Designing a nanobody against TsgA13

The starting design is a nanobody with no reliably predicted position on its target, the putative ABC transporter glucose-binding protein TsgA13 from Haloferax volcanii. All structures and outcomes here are computed rather than measured, and real binding may differ.

Target sequence: TGGDTGDTDDTEASETTASEGTTSGTTTGDVETTDGGGPSEGETVNAAWVYISEIGDLGWSWAHDQARQAVDEQYDWLETEYTEAVAPSDSERVFEQYAQGDVDVIFGTTFGYQDPMYAVAEDYPDTVFEHATGYRTRENMGRYMGRIYEPRYLAGQATGMVTENNTIGYVAAFPIPEVVRSINAMALGARSVNPEATFKVRWVNAWFDPPTAREAANALIDEGCDVIAQEQDSPAAVRAASDAGVWTSGYNAPMGQFGGENYLISPIWDWTEFYGPTLESLHEGSWEADAFWGGMETGVPMLDEWGPNVSQEVKDQVAATEEQILNDELDVWAGSAFEGESDEFLFQEMSSFVEGVEGEVPS

Starting nanobody: EVQLVESGGGLVQPGGSLRLSCAASGFTFRSYKMYWVRQAPGKGLEWVSEISTGGSLTKYPDSVKGRFTISRDNAKNTLYLQMNSLRPEDTAVYYCARGSTYYQWGSGTFDYRGQGTLVTVSS

The predicted pose of the binder on its target:
């Protein structure tokens, strides 16, 4: 348990992170009560981040590391460290090294870390683990992710309003529920303002592969797509669209500098809105394993700044819809095949496209 | 077109409380770090509080820590400052200010501020 009696006070921590669903382990028999792992209240918290890629990628790992830097600066009771470019096959060793040391909490930032982290968490019950994008928990292992499909829907509206060909390209990573969800949300957003909009998807089958992502973007442009969106851990598809003079929407990080005159807007992450409250709870001794699933109301999933040539009409439309999302007045999935589906389904099980997305999700 | 309109100021006795509000428009409020700053008579601007885009991180100088609380309601585009245990030295015009770069962290500059609301703490 960790908790700092520091100058900053309470109440803002954990306030919006009450996600549904997570219970600590089902049958392990060890019930963590008030001591879910971590440091004693008021002591220094030592935290480590493990990243799949280099922090200079301007993508997923970059976004997490920006938040690490921010919390490191924010809290005088916090010590941070990180290891970058850790393949899933190496991650068990890295988690184990941290858990054997003086690290109180380990953040594993990619889906492929799930089983390695889950295994190490069993062996080190006094260490806290938090796993981004996963679905497994233990009494000392939480999970976290944001509803990026909310800003995806909003960026989708922008794509639908600017396309002249009614054909939008999406450079995608893997055909897993996380990515399918983003594609579907973007398509629903576009079609909410332009019923004739269609999406063409190309699968890179990697989170980070700039040459392949660029090639996929160019192929989509050659097929007639006049807007390129992407879900990659690099700006490569955005750069390709910019080089071709095509509208573009990025992902993970602000990408205006890469999209230039044709930049629309990007769904991006602000992980400080998760890491801040989580680290405060550790410092205060109140941390509990949970399944954080935060939407735009938490500030974790968000949009960056509009590109220089985006019309006021597009900005006004997106702002109006964003207000509805923030007020719980819009169900992104309304009218689709996924209307009424549980958060668990949306998180773990979505495997087919909505109307307007060409083809089928590969099996 | 950025507009920040403060309200809630007034005359209050030492030890009293006030809640300031700031209505924001003309920009995507939730994407910006926000500040309260103040200017006492004859003095320069003094930073009073800072809040992150989602509201989870807040900062205060020692002069107000424990007495002032910044908060935001992103659905209503409104920034707040709850001021408790007010002292005569808190007398100032209070301004709502937008951080000059959104998404970036740490103490920074701001690029727009409102017209301000006067808080007078007088025995």
């Amino acid at each position: 348990t960790g908790g700092d009696t520091g100058d900053t006070d309470d109440t803002e921590a954990s306030e919006t992170t009450a996600s549904e669903g997570t219970t600590s382990g089902t049958t392990t028999g060890d019930v963590e009560t008030t001591d879910g792992g971590g440091p004693s209240e008021g002591e220094t918290v030592n935290a480590a981040w493990v990243y799949i890629s280099e922090i200079g990628d301007l993508g997923w790992s970059w976004a997490h590391d920006q938040a690490r830097q921010a919390v490191d600066e924010q809290y005088d009771w916090l010590e941070t460290e990180y290891t970058e470019a850790v393949a899933p096959s190496d991650s068990e060793r890295v988690f184990e090294q941290y858990a054997q040391g003086d690290v109180d909490v380990i953040f594993g930032t990619t889906f492929g870390y799930q089983d390695p982290m889950y295994a190490v968490a069993e062996d080190y019950p006094d260490t806290v683990f938090e796993h981004a994008t996963g679905y497994r928990t233990r009494e000392n292992m939480g999970r976290y992710m944001g509803r990026i499909y909310e800003p995806r829907y909003l960026a989708g509206q922008a794509t639908g309003m600017v396309t002249e060909n009614n054909t939008i390209g999406y450079v995608a990573a893997f055909p897993i529920p996380e990515v399918v969800r983003s594609i579907n949300a973007m398509a629903l957003g576009a079609r909410s303002v332009n019923p004739e909009a269609t999406f063409k998807v190309r699968w890179v089958n990697a989170w980070f592969d700039p040459p392949t992502a660029r090639e996929a973007a160019n192929a989509l442009i050659d097929e007639g797509c006049d807007v390129i969106a992407q879900e990659q851990d690099s700006p490569a598809a955005v750069r390709a669209a910019s080089d071709a003079g095509v509208w573009t929407s990025g992902y993970n990080a602000p990408m205006g500098q890469f999209g230039g005159e044709n930049y629309l807007i990007s769904p991006i992450w602000d992980w400080t809105e998760f890491y801040g409250p989580t680290l405060e709870s550790l410092h205060e001794g109140s941390w509990e394993a949970d399944a954080f699933w935060g939407g735009m109301e938490t500030g974790v999933p968000m949009l960056d700044e509009w590109g220089p040539n985006v019309s006021q009409e597009v900005k006004d439309q997106v702002a109006a819809t964003e207000e509805q999302i923030l007020n719980d007045e819009l169900d992104v999935w309304a009218g689709s095949a996924f209307e009424g589906e549980s958060d668990e389904f949306l998180f773990q099980e979505m495997s087919s496209f909505v109307e307007g997305v060409e083809g089928e999700v590969p099996s | 077109e950025v507009q920040l309109v403060e309200s809630g100021g007034g005359l209050v006795q030492p030890g009293g409380s006030l809640r300031l509000s700031c209505a924001a428009s003309g920009f995507t409020f939730r994407s910006y770090k926000m500040y309260w700053v103040r200017q006492a008579p004859g003095k320069g601007l003094e930073w009073v509080s800072e809040i992150s885009t989602g509201g989870s991180l807040t900062k205060y100088p020692d002069s107000v820590k424990g007495r002032f609380t910044i908060s935001r309601d992103n659905a209503k585009n409104t920034l707040y400052l709850q001021m408790n245990s007010l002292r005569p030295e808190d007398t100032a015009v209070y301004y709502c200010a937008r951080g000059s770069t959104y998404y970036q962290w740490g103490s920074g500059t701001f690029d727009y501020r409102g017209q301000g609301t006067l808080v007078t703490v007088s025995s």

Numbering runs sequentially along each chain, without an antibody scheme.

Step 1. Problem: What does K33R+Q104P, in the binder's CDR1 and CDR3 loops, do? Solution: The result is an equally poor predicted binder. It still finds no definite site, so the starting design stays.

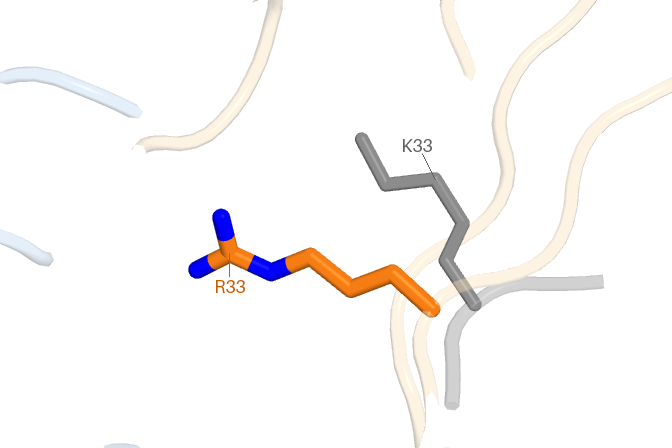
K33R, with no target residue near enough to draw; close-ups show old side chains in gray, new ones in orange and target residues in blue. Dashes in these pictures mark polar contacts in a single prediction; a bond that most other predictions lack is treated as absent in the text.

Step 2. Problem: What about S52K+Y102H, in CDR2 and CDR3? Solution: Predicted binding is just as poor. Adding a positive charge and swapping a ring leave the placement uncertain, and neither edit is kept.

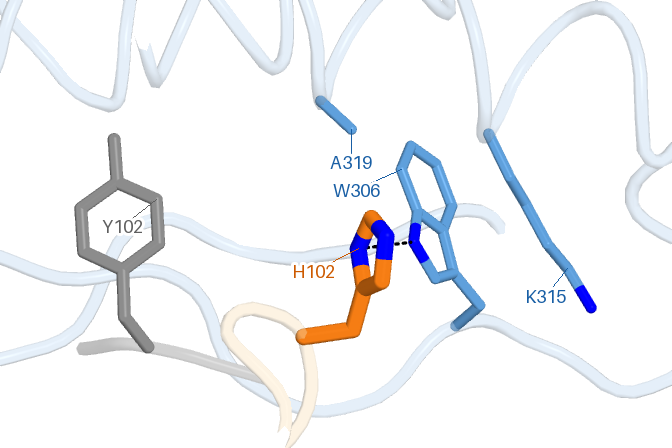
Y102H, with the old binder laid onto the new pose, near target Trp306, Lys315 and Ala319.

Step 3. Problem: How does K33R+T53Y, in CDR1 and CDR2, fare? Solution: It is no better a predicted binder than the start, which remains the best design so far. There are no dependable contacts to interpret.

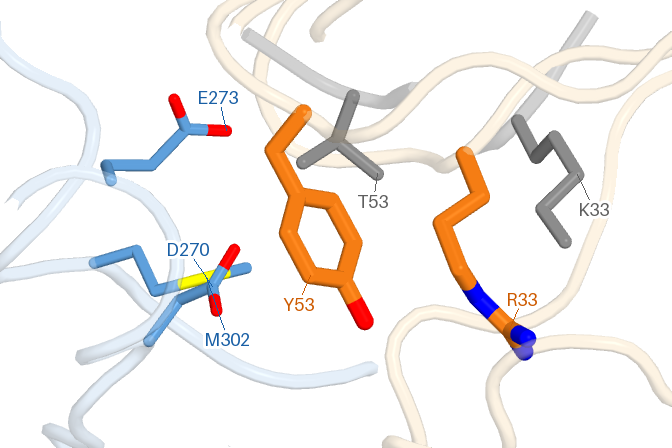
K33R+T53Y, with target Asp270, Glu273 and Met302.

Step 4. Problem: What follows from K33R+S100K+Y102W, in CDR1 and CDR3? Solution: This is a far better predicted binder, and all three edits carry forward. The nanobody now has a defined pose, with its Trp102 against target Trp62, Pro254, Ile268, Asp270 and Met302. Binder Lys100 only grazes target Glu305, and binder Arg33 makes no lasting contact. A broad indole ring plausibly suits this largely nonpolar patch, although the step does not isolate its effect.

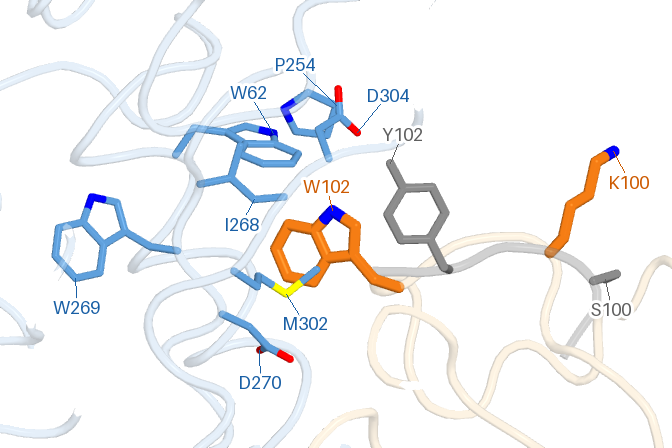
S100K+Y102W, with target residues including Trp62, Pro254, Ile268, Asp270 and Met302.

Step 5. Problem: What happens when G99S adds a small side chain in CDR3? Solution: Predicted binding is about the same. Neither glycine nor serine consistently reaches the target, and the glycine stays.

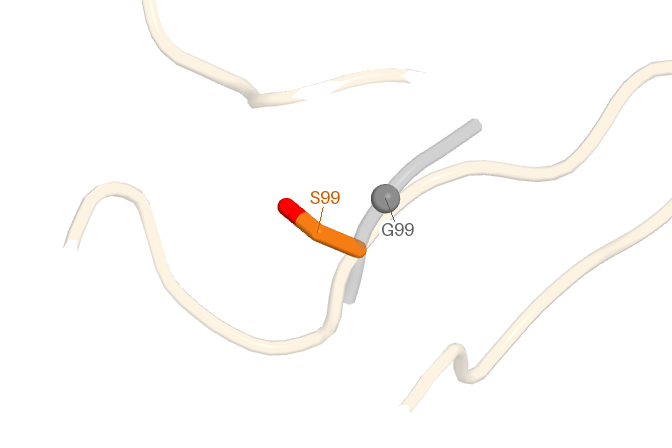
G99S, with no target residue close enough to show.

Step 6. Problem: Where does K100S+T101P+W102Y, all in CDR3, lead? Solution: To a far poorer predicted binder, which is set aside. The defined pose disappears, and with it the packing of binder Trp102. The binder's Thr101 had no stable contact, but proline may constrain the loop. That possibility cannot be separated from the two reversions.

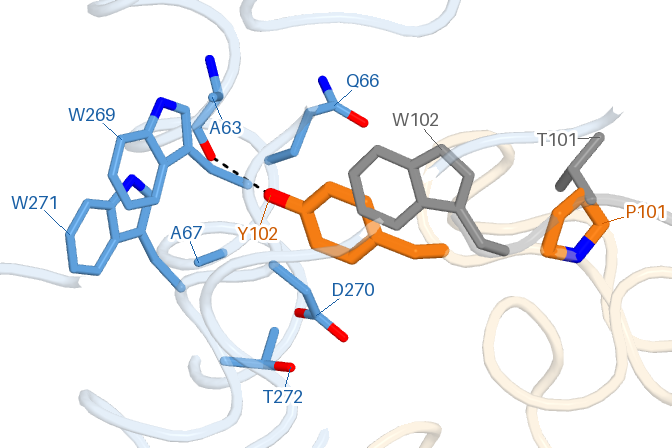
T101P+W102Y, with target residues including Gln66, Trp269 and Asp270.

Step 7. Problem: And K100S+W102Y+T109Y, in the same loop? Solution: It gives a poorer predicted binder and is dropped. In a shifted pose, binder Tyr102 lies against target Pro254, Gly256 and Glu305, hydrogen bonding to Asp304 and the Gly256 backbone. Binder Ser100 bonds to target Glu305, while Tyr109 has no steady partner. Other hydrogen bonds appear, but binder Tyr103 and Trp105 lose their packing on target Trp62 and Glu73, respectively. The polar gains apparently fail to repay the lost aromatic packing.

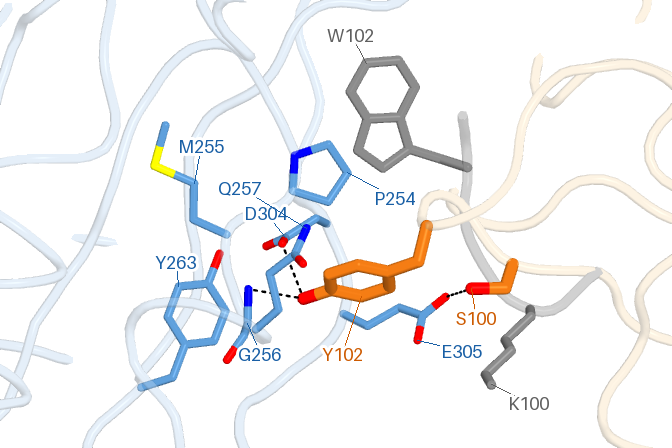
K100S+W102Y, with the old binder laid onto the new pose, near target Pro254, Gly256, Asp304 and Glu305.

Step 8. Problem: What comes of P61A+K65E+R98K, in the framework and at the base of CDR3? Solution: A comparable predicted binder, so the best design so far stands. The pose moves and binder Lys98 brushes target Glu305, but neither framework position engages the target.

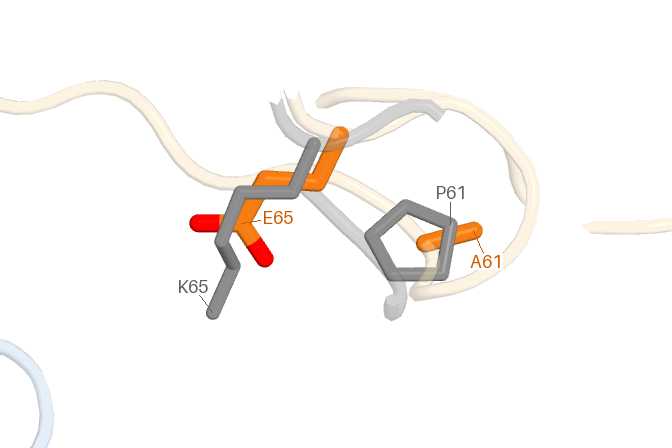
P61A+K65E, with no target residue in drawing range.

Step 9. Problem: What does T28I do in CDR1? Solution: It makes a far better predicted binder and is kept. Binder Thr28 only skimmed target Glu322. With the pose shifted, Ile28 rests against target Glu305 and Trp306, and its backbone hydrogen bonds to Glu305. A branched hydrocarbon probably fits the tryptophan ring and the glutamate's carbon stem better than the smaller, polar threonine.

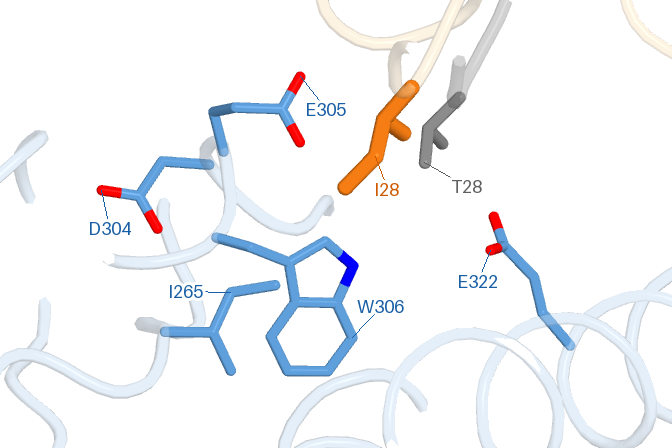
T28I, with target Ile265, Asp304, Glu305, Trp306 and Glu322.

Step 10. Problem: How does R30K+P61A+K65E, in CDR1 and the framework, compare? Solution: The design is a far poorer predicted binder and is discarded. Binder Arg30 formed a salt bridge with target Glu322, bonded to the Met296 backbone and leaned on Leu326. Lys30 retains only Glu322 as a partner, and the pose shifts. The framework edits make no contact and were tolerated in step 8, so the likely cause is losing arginine's flat, multiply bonding tip.

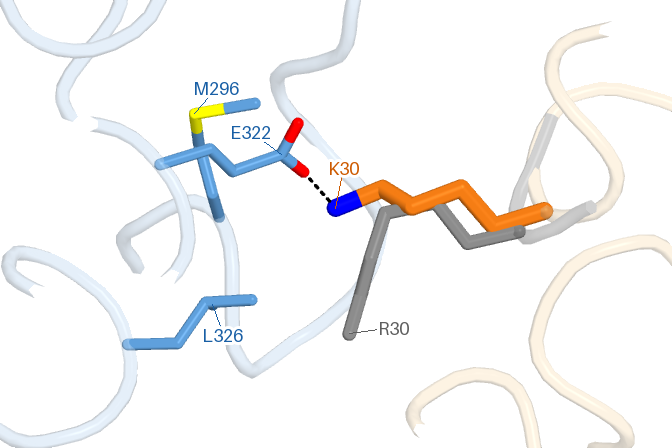
R30K, with target Met296, Glu322 and Leu326.

Step 11. Problem: What is the effect of P61A+K65E+R98K+T109D+Y112S, across the framework and CDR3? Solution: A slightly better predicted binder emerges, and all five edits carry forward. None of these positions holds a steady target contact before or after, so contacts do not explain the small gain.

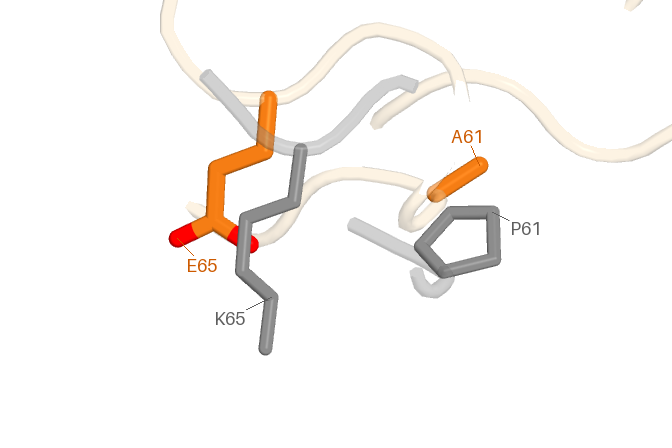
P61A+K65E, with no target residue near enough to appear.

Step 12. Problem: What if Q104T shortens a CDR3 side chain? Solution: This yields a poorer predicted binder, so Gln104 stays. Neither residue reliably touches the target, which suggests an indirect effect. Binder Gly55 and Ser56 lose hydrogen bonds to target Glu273, and binder Trp105 stops packing against target Gln74. New links from binder Glu1, Ser56 and Lys59 to target Lys315, Thr272 and Glu32, respectively, seem not to compensate.

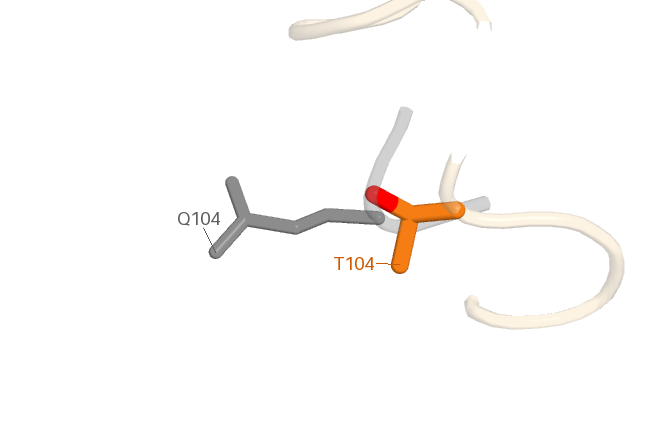
Q104T, with no target residue close enough to draw.

Step 13. Problem: How does I28H+T53R, in CDR1 and CDR2, turn out? Solution: It is a far poorer predicted binder, and neither edit is kept. Binder His28 trades the contacts with target Glu305 and Trp306 for a hydrogen bond to Glu322. Binder Thr53 bonded to target Asp270 and Glu273, whereas Arg53 forms a salt bridge with Asp270 and reaches Met302 and Gly299, leaving Glu273. The binder's Arg30 also loses its salt bridge, and its Ser31 and Tyr32 lose hydrogen bonds. Either edit, or both, could be responsible.

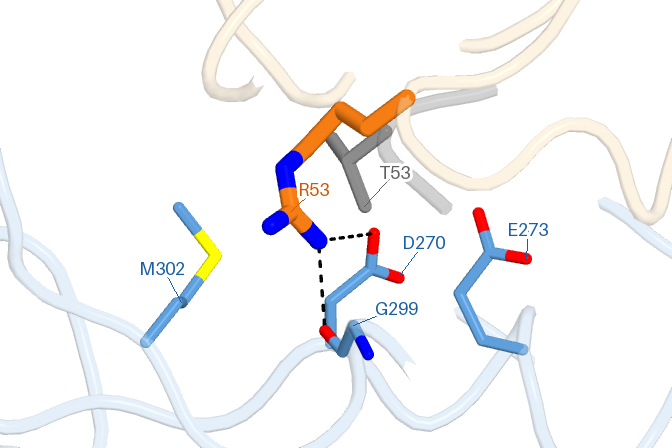
T53R, with target Asp270, Glu273, Gly299 and Met302.

Step 14. Problem: What does I28Y do by itself? Solution: The outcome is a poorer predicted binder, and Ile28 stays. Binder Tyr28 keeps the backbone bond to target Glu305, but packs against Leu303 and Glu322 instead of Glu305 and Trp306, also hydrogen bonding to Glu322. Binder Gly55 and Ser56 lose bonds to target Glu273. Of the residues tried here, only isoleucine lies against target Trp306, which may explain its advantage.

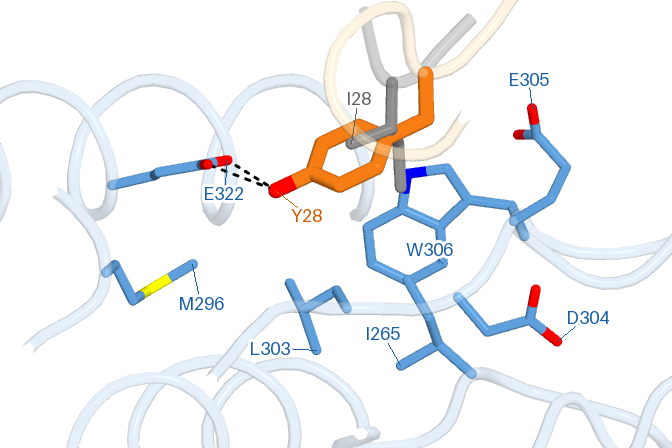
I28Y, with target residues including Leu303, Glu305, Trp306 and Glu322.

The best design overall comes from step 11 and carries T28I+K33R+P61A+K65E+R98K+S100K+Y102W+T109D+Y112S. It is a far better predicted binder than the start, with a confidently modelled interface.

Final nanobody: EVQLVESGGGLVQPGGSLRLSCAASGFIFRSYRMYWVRQAPGKGLEWVSEISTGGSLTKYADSVEGRFTISRDNAKNTLYLQMNSLRPEDTAVYYCAKGKTWYQWGSGDFDSRGQGTLVTVSS

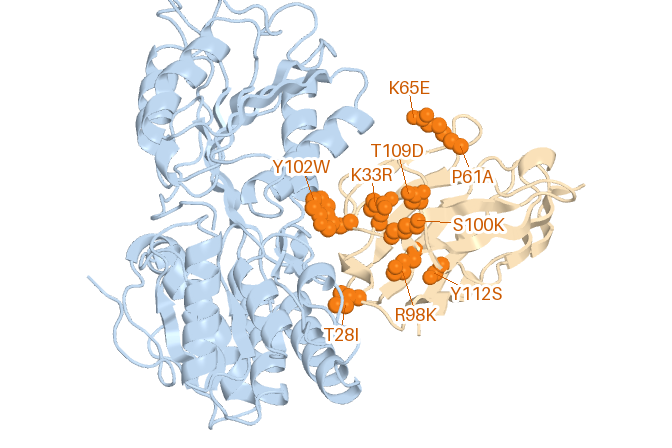
The final complex, with the target pale blue, the binder pale orange and side chains that differ from the start as orange spheres.

What does this target want from a binder? In CDR1, the predictions favor a branched nonpolar Ile28 against target Glu305 and Trp306, and arginine at binder position 30, spanning target Met296, Glu322 and Leu326. In CDR2, they favor small residues at positions 52 to 56, whose hydroxyls and backbone surround target Glu273. In CDR3, they favor aromatics: Trp102 on target Trp62 and Met302, Tyr103 on target Trp62 and Gln66, and Trp105 on target Ala70, Glu73 and Gln74.

The predictions disfavor tyrosine at binder position 28 and threonine at 104. Binder His28, Lys30, Arg53, Pro101 and a return to Tyr102 also look worth avoiding, though each is seen only alongside other edits.